# An antibody Fv against a Paenibacillaceae peptidase A2 domain

The binder covered a mostly strand-and-loop surface of this peptidase A2 domain-containing protein, with aromatic and acidic side chains near its middle and a helix at one edge. All structures and binding effects here are model predictions, and experiments might disagree.

Target: MNLELINGLPFISVKVTFRDQEITLNNVLIDTGSAGTIFKAELLRSIGVYPEANDYTCAIRGIGGSEVVFFKTINTIEIEEIQLNHFEIEVGEMNYGFPINGILGFDFMQQAGIIIDTKNLEIHHNQ

Starting Fv: VH: EVQLVESGGGLVKPGGSLKLSCAASGFTFSDYWMSWVRQTPEKRLEWVAMIRTSEIKKYYPDSVKGRFTISRDNAKNTLYLQMSSLRSEDTAMYYCARNGGERGLDYWGQGTLVTVSS VL: DIQMTQSPASQSASLGESVTITCLASQTILNFLAWYQQKPGKSPQLLIYAADKLADGVPSRFSGSGSGTKFSFKISSLQAEDFVSYYCQQSFGFLITFGGGTKLEIK

Modelled complex:
Amino acid sequence: MNLELINGLPFISVKVTFRDQEITLNNVLIDTGSAGTIFKAELLRSIGVYPEANDYTCAIRGIGGSEVVFFKTINTIEIEEIQLNHFEIEVGEMNYGFPINGILGFDFMQQAGIIIDTKNLEIHHNQ
Amino acid sequence: EVQLVESGGGLVKPGGSLKLSCAASGFTFSDYWMSWVRQTPEKRLEWVAMIRTSEIKKYYPDSVKGRFTISRDNAKNTLYLQMSSLRSEDTAMYYCARNGGERGLDYWGQGTLVTVSS
Amino acid sequence: DIQMTQSPASQSASLGESVTITCLASQTILNFLAWYQQKPGKSPQLLIYAADKLADGVPSRFSGSGSGTKFSFKISSLQAEDFVSYYCQQSFGFLITFGGGTKLEIK
Repeated sequence: MNLELINGLPFISVKVTFRDQEITLNNVLIDTGSAGTIFKAELLRSIGVYPEANDYTCAIRGIGGSEVVFFKTINTIEIEEIQLNHFEIEVGEMNYGFPINGILGFDFMQQAGIIIDTKNLEIHHNQ
Repeated sequence: EVQLVESGGGLVKPGGSLKLSCAASGFTFSDYWMSWVRQTPEKRLEWVAMIRTSEIKKYYPDSVKGRFTISRDNAKNTLYLQMSSLRSEDTAMYYCARNGGERGLDYWGQGTLVTVSS
Repeated sequence: DIQMTQSPASQSASLGESVTITCLASQTILNFLAWYQQKPGKSPQLLIYAADKLADGVPSRFSGSGSGTKFSFKISSLQAEDFVSYYCQQSFGFLITFGGGTKLEIK
């Protein structure tokens, strides 16, 4: 499957399923330098992702400095044919001054066995 | 009811290793972050490790980093702490605790005693 | 590394009095602060979370306040079972730290 370069950075579309609803997020940055996978709160509200009393919250250091996020365990996260179940994501405002809807972090890549072919702009998994 | 039961404590010589276990029941273990917290003989509480819902995201203070490894087996509802290169200052009661989101560490086990002495 | 300075280390008081325990953070932790009670021979028990919210089943004589760097924990109308140890704890980021503790003794 193919990555899209936007301003020299690799982006992909990601499908997220929470309970009985799903959304496909475009403009998700692939970032091996991010330990966590984070998505824009505004977009995830459409599938019922809201802060709840027992959600974890903490400050994280991101592209725009420090921000407070909450955490959700989603039913599935999928890029093309590569899917993880019961995956914990970060949810934040992500107001960084450029169009980004999420960051696919090293936690997803390591758990899914991702291979990034930077020359051909492709992503695969090693099964 | 939520239960956390630690085991594996004992007497170990300096430089030795020990693996602690914590059996969890009464909640969906795979949905929760888990921590190990120790209490020294001086009654100080020291957090020593946390693991999120999978094996990927683990956190340690500098005092134990590189010597302690937290792990979990979600299929067995079990939390582990592998301790190596043990020192006398690691002597403490070790508690397994559940991270309750914004609710702090809301459930604790009874602890297992680790004594490091020659 | 966020340091938590808890004071006093010990305090004497009489039944029915009120006491206040303070924790200072070395940097802002917003409201990411919890308070624990520990009875002798037992594990700690959560009393207050998010600086000012009571955990389930905790009597209303316990209260917390503060935000940013300074936090207070108050026990109104002290009862015999309250003369035990108390700890604060921050969870602003992923690294957790505790205050040094306060032992409350009956006068």

Numbering runs sequentially along each chain, rather than by an antibody scheme.

## The acidic strand and its flanks

Step 1 combined heavy-chain T53R/K57I/G101N with light-chain G93D. T53 and both glycines only grazed the target, while K57 hydrogen-bonded to target A35. Predicted binding rose, and this became the working design. R53 formed a salt bridge with target E88, hydrogen-bonded to T73 and lay against Y56. I57 met target D107, and N101 bonded to the target's N54 backbone. Pairing arginine with an acid plausibly helped, though no mutation was tested alone.

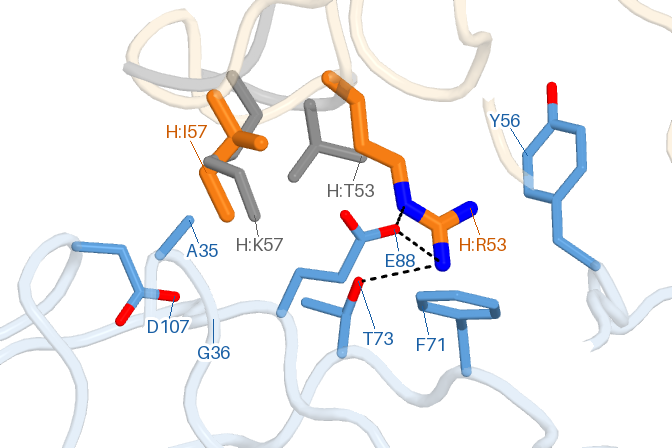
Heavy-chain K57I/T53R near target A35, Y56, E88 and D107, with old side chains gray, new ones orange and target residues blue. Each close-up shows one of several predicted models, with close polar atoms joined by dashes; the discussion ignores those that don't recur across predictions.

## The light chain at target A59

Step 2 tried heavy-chain Y32F/I57V/G100Y with light-chain F92L. Y32 and G100 brushed target Y56, I57 touched D107, and F92 rested on target A59, bonded backbone to backbone. The modelled interaction lost much of its strength. L92 kept those contacts and V57 added target A35, so the contacts left the drop unexplained.

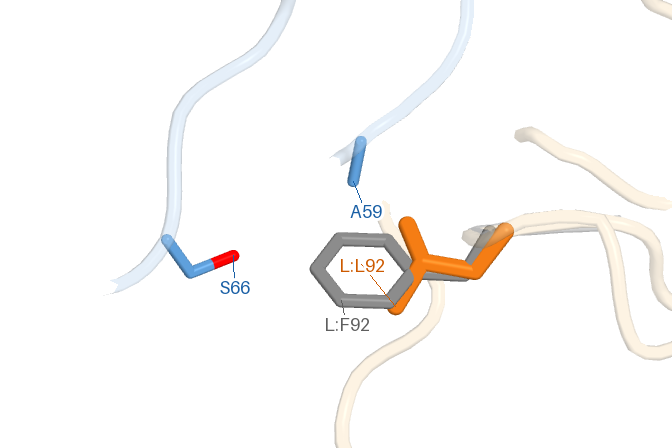
Light-chain F92L beside target A59 and S66.

Step 3 made heavy-chain G100E and light-chain L30I/F92N, where L30 had skimmed target V68. Engagement was predicted to be severely impaired. The small, polar N92 kept the backbone bond but no longer packed against target A59. That may have mattered, although this step and the previous one both also replaced the flexible G100.

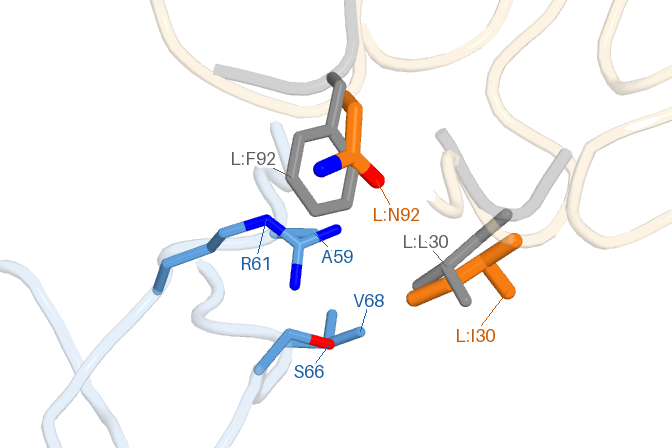
Light-chain F92N/L30I near target A59, S66 and V68.

## Around target Y56 and F71

Step 4 introduced heavy-chain S54T/N101S and light-chain D93T. S54 and D93 were marginal contacts, whereas N101 bonded to target N54. Binding was predicted to stay about level, and the working design stood. S101 lost the bond but lay against target N54 and Y56, suggesting the bond was dispensable.

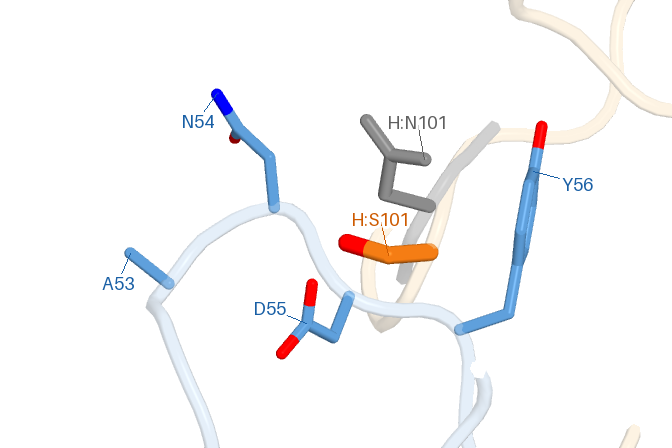
Heavy-chain N101S beside target N54, D55 and Y56.

Step 5 was heavy-chain R52V/R53K/N101Y. R52 had covered target F71 and paired with E88 and E90, R53 shared E88, and N101 held target N54. The complex was expected to weaken sharply. No reliable pose emerged, but valine cannot replace a salt bridge, making R52 a reasonable suspect.

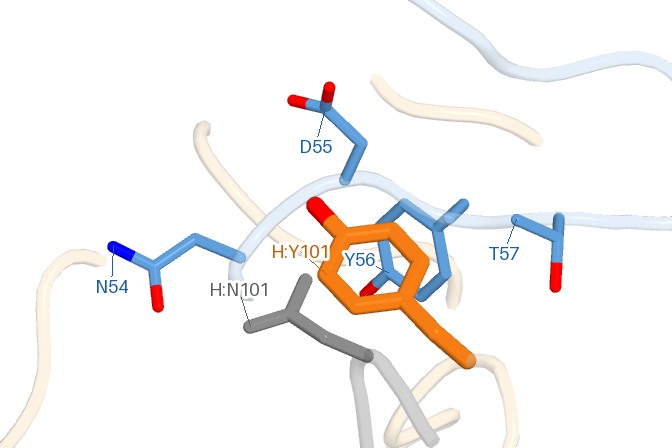
Heavy-chain N101Y, laid onto the earlier pose, near target N54, D55 and Y56.

Step 6 joined heavy-chain Y32V/R52L to light-chain F94L. Beside the peripheral Y32 and salt-bridging R52, F94 touched target C58, I60 and F71. Predicted binding fell steeply. L52 still reached target F71 but left the acids without its charge, a likely cost, and L94 retained only target C58.

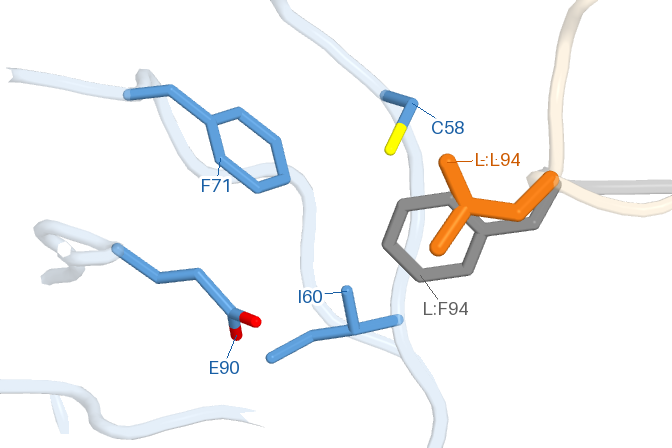
Light-chain F94L near target C58, I60 and F71.

Step 7 paired heavy-chain F29L/D106E, at positions without steady target contact, with light-chain F94P, again replacing the ring against target F71. The modelled interaction gained strength, and all three mutations were carried forward. P94 kept target C58 and I60, while heavy-chain W33 gained C58 and light-chain F92 gained V68. Proline may have stiffened the loop and let its neighbors settle closer.

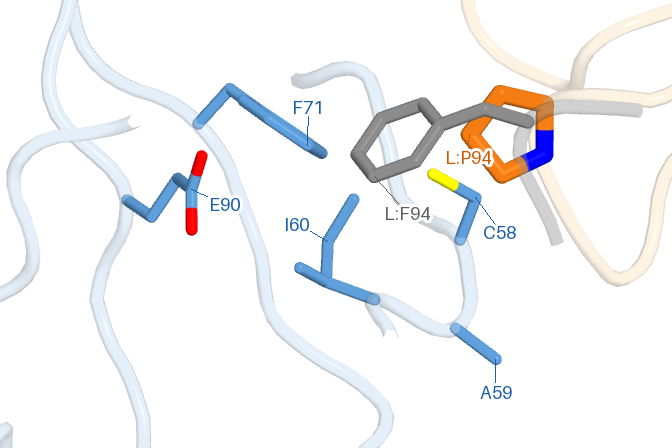
Light-chain F94P near target C58, I60 and F71.

## The heavy-chain arginines and tryptophan

Step 8 tested heavy-chain R53N/I56V and light-chain S91L/P94Y. R53 paired with target E88, I56 touched D107, and S91 and P94 lay by C58. Engagement was predicted to suffer badly. N53 hydrogen-bonded to target T73 and E88 but carried no charge. Y94 regained target F71, yet the neighbors' gains from step 7 vanished. Either change could have contributed.

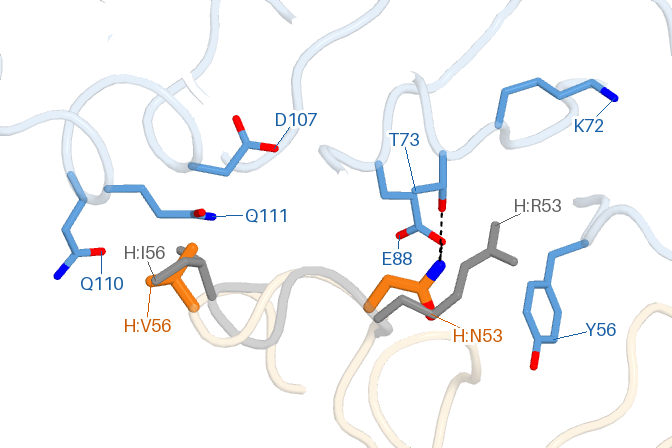
Heavy-chain R53N/I56V near target T73, E88, D107 and Q111.

Step 9, heavy-chain Y32R/R52L/R53W/G100Y, replaced both arginines at target E88 and two residues skimming Y56. Binding was predicted to weaken greatly. The model found no dependable pose, plausibly because hydrophobic side chains now faced the acids.

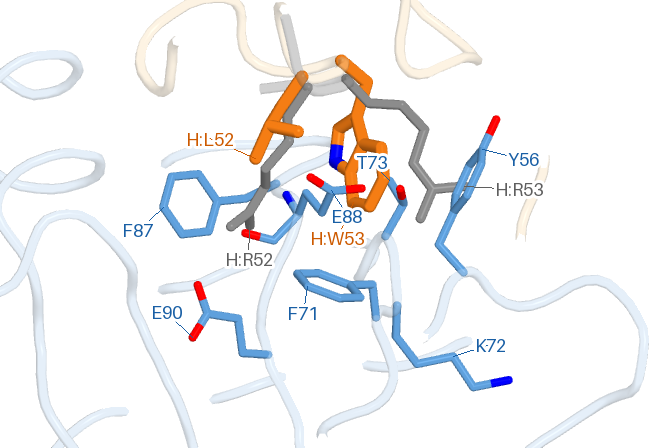
Heavy-chain R53W/R52L, laid onto the earlier pose, near target F71, E88 and E90.

Step 10 made heavy-chain Y32R/W33Y and light-chain L30H/F32W. W33 lay against target Y56, C58 and F71 and hydrogen-bonded to Y56 and E88. Light-chain F32 touched target T57, and the other two were marginal. A much weaker complex was expected. The pose was uncertain, but tyrosine might not reproduce the indole's breadth and bonding geometry.

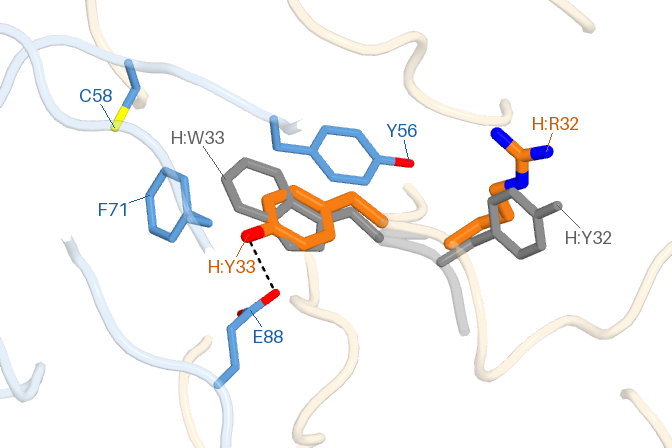
Heavy-chain W33Y/Y32R near target Y56, C58, F71 and E88.

Step 11 combined heavy-chain I57Q/N99L with light-chain D93L. I57 touched target A35 and D107, N99 made a backbone bond with Y56, and D93 by now rested on A59. Predicted binding dropped a long way. L99 kept its bond, and Q57 formed new ones to target E88 and D107. However, heavy-chain R52 lost its salt bridge to target E90 and W33 lost C58, suggesting a disturbed center.

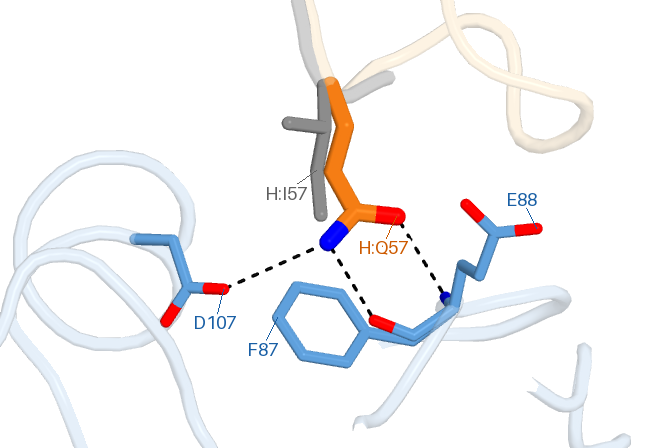
Heavy-chain I57Q near target F87, E88 and D107, with the old binder laid onto the new pose.

Step 12 tried heavy-chain W33Y/I57N and light-chain F32I, changing the residues against target Y56, D107 and T57, respectively. The modelled interaction weakened drastically. Again no pose was trustworthy. Sharing W33Y with step 10 cast suspicion on that mutation, though both steps also altered light-chain F32.

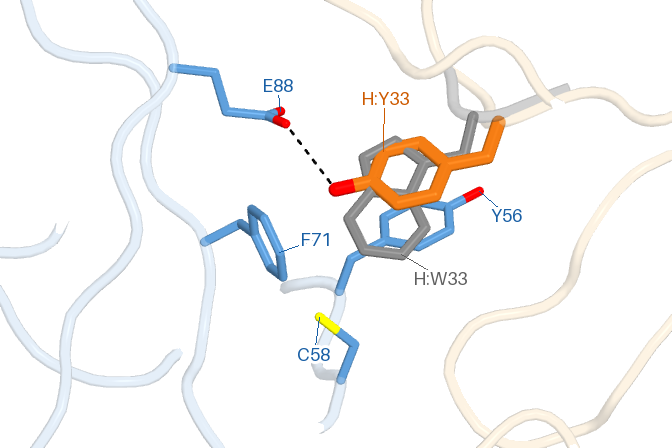
Heavy-chain W33Y near target Y56, C58, F71 and E88.

Step 13 made heavy-chain R53Y/I57V and light-chain F32Y, at residues touching target E88, A35 and T57, respectively. Engagement was predicted to be heavily impaired. Y53 still lay on target Y56 and E88 without the salt bridge, V57 lost A35, and light-chain Y32 added a hydrogen bond to T57. Packing apparently could not substitute for the charge.

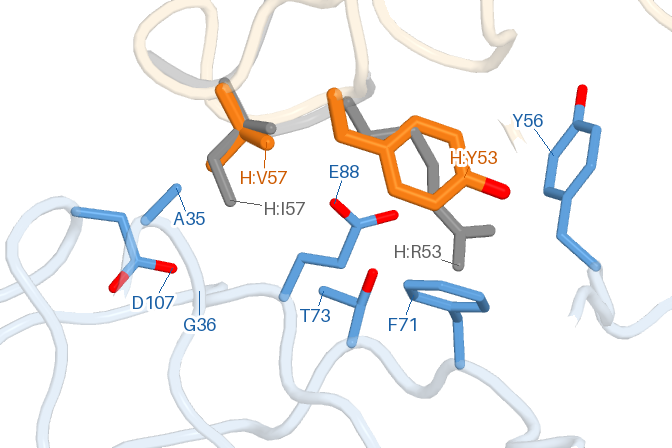
Heavy-chain R53Y/I57V near target A35, Y56, E88 and D107.

## The loop and helix at the rim

Step 14 was heavy-chain S54G/N99Q/N101Y. S54 grazed target E88 and Q111, while N99 and N101 bonded to target Y56 and N54. Binding was predicted to be essentially unchanged, so the mutations were not kept. Q99 preserved the backbone bond, and Y101 spread over target N54 through Y56. This tolerance suggested that N101Y was not the main problem in step 5.

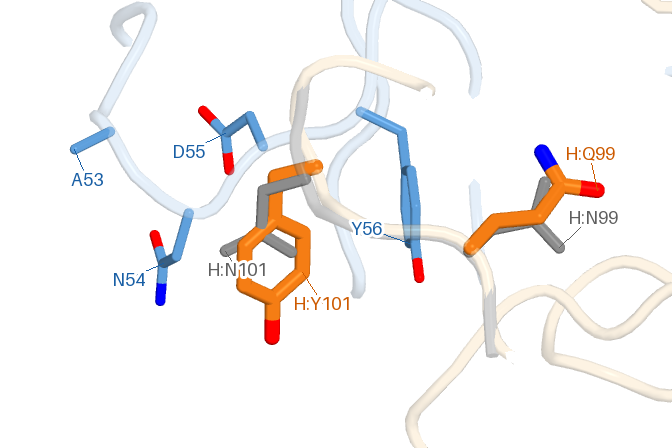
Heavy-chain N101Y/N99Q beside target N54, D55 and Y56.

Step 15 combined heavy-chain I56H/G100A/N101F with light-chain F92M. The old residues met target D107, Y56, N54 and A59, respectively, with F92 also reaching V68. The complex was expected to weaken. F101 sat much as tyrosine had, but H56 lost target D107, M92 lost V68 and light-chain F32 left T57. Thinner light-chain packing was one plausible cause.

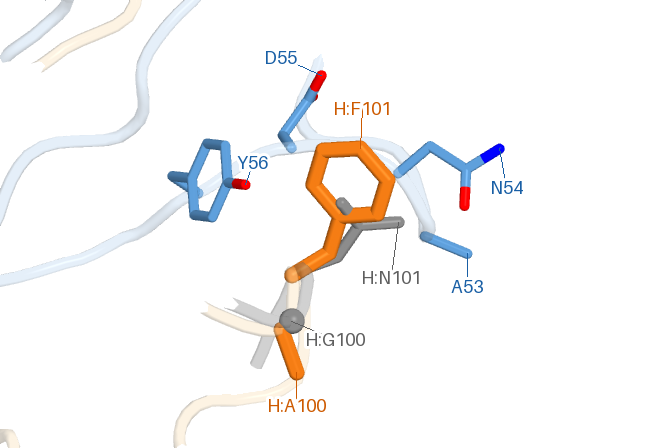
Heavy-chain N101F/G100A beside target N54, D55 and Y56.

Step 16 introduced heavy-chain E55P/I56T and light-chain K53N. Only I56 had a steady contact, with target D107. Predicted binding went up, and this became the working design. T56 settled against target Q110 and Q111, and heavy-chain S54 gained a hydrogen bond to Q111. Threonine may suit this polar helix, and proline may have steadied the loop.

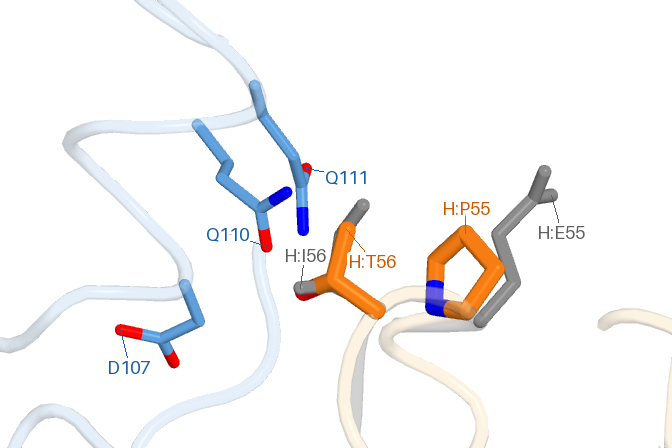
Heavy-chain I56T/E55P near target D107, Q110 and Q111.

Step 17 tested heavy-chain Y32W/S54I and light-chain F32L. Y32 skimmed target Y56, S54 bonded to Q111, and F32 touched T57. The modelled interaction lost strength. The pose shifted, with heavy-chain W32 on target A53 and N54, and I54 unable to bond to Q111. Heavy-chain W33 lost its bond to target Y56 and R52 its salt bridge to E90, which probably outweighed the new packing.

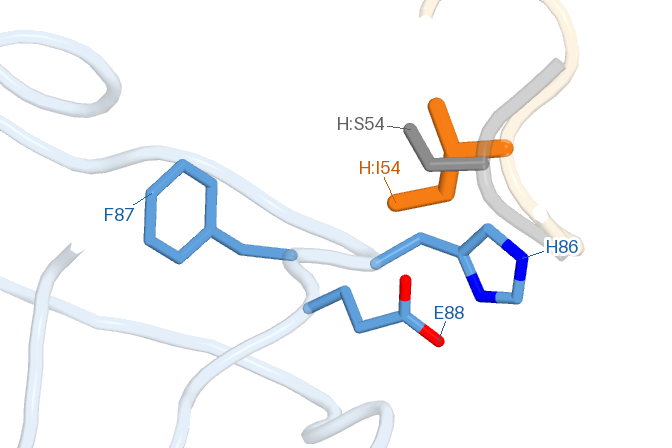
Heavy-chain S54I near target H86, F87 and E88, with the old binder laid onto the new pose.

## What the target wants

The best design came from step 16, with a confidently modelled interface and far better predicted binding than the start. It carried heavy-chain F29L/T53R/E55P/I56T/K57I/G101N/D106E and light-chain K53N/G93D/F94P.

Final Fv: VH: EVQLVESGGGLVKPGGSLKLSCAASGFTLSDYWMSWVRQTPEKRLEWVAMIRRSPTIKYYPDSVKGRFTISRDNAKNTLYLQMSSLRSEDTAMYYCARNGNERGLEYWGQGTLVTVSS VL: DIQMTQSPASQSASLGESVTITCLASQTILNFLAWYQQKPGKSPQLLIYAADNLADGVPSRFSGSGSGTKFSFKISSLQAEDFVSYYCQQSFDPLITFGGGTKLEIK

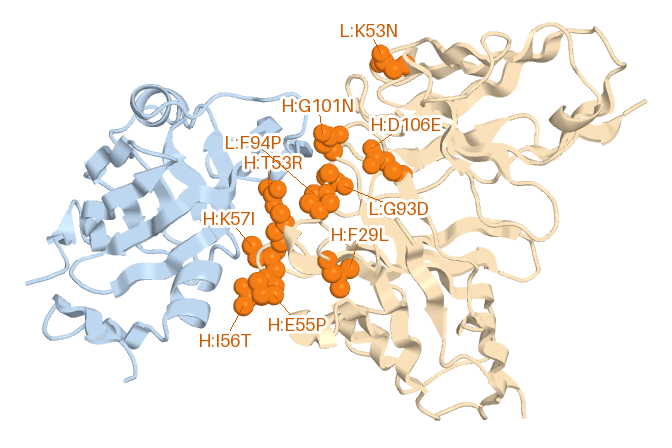
The final complex, target pale blue and binder pale orange, with side chains that differ from the start as orange spheres.

The predictions favor heavy-chain arginines at 52 and 53 against target E88 and E90, beside tryptophan at 33 across target Y56, C58 and F71. They favor small polar residues at heavy-chain 54 and 56 facing the helix, and isoleucine at 57 against target A35 and D107. On the light chain, they favor phenylalanine at 32 and 92 along target T57 and A59, and proline at 94 over C58. Heavy-chain 101 appears permissive.

They argue against removing either arginine, shrinking the tryptophan, replacing heavy-chain G100 or Y32, or gaining rim contacts at the center's expense. Because every step changed several residues, these preferences remain inferences from combinations.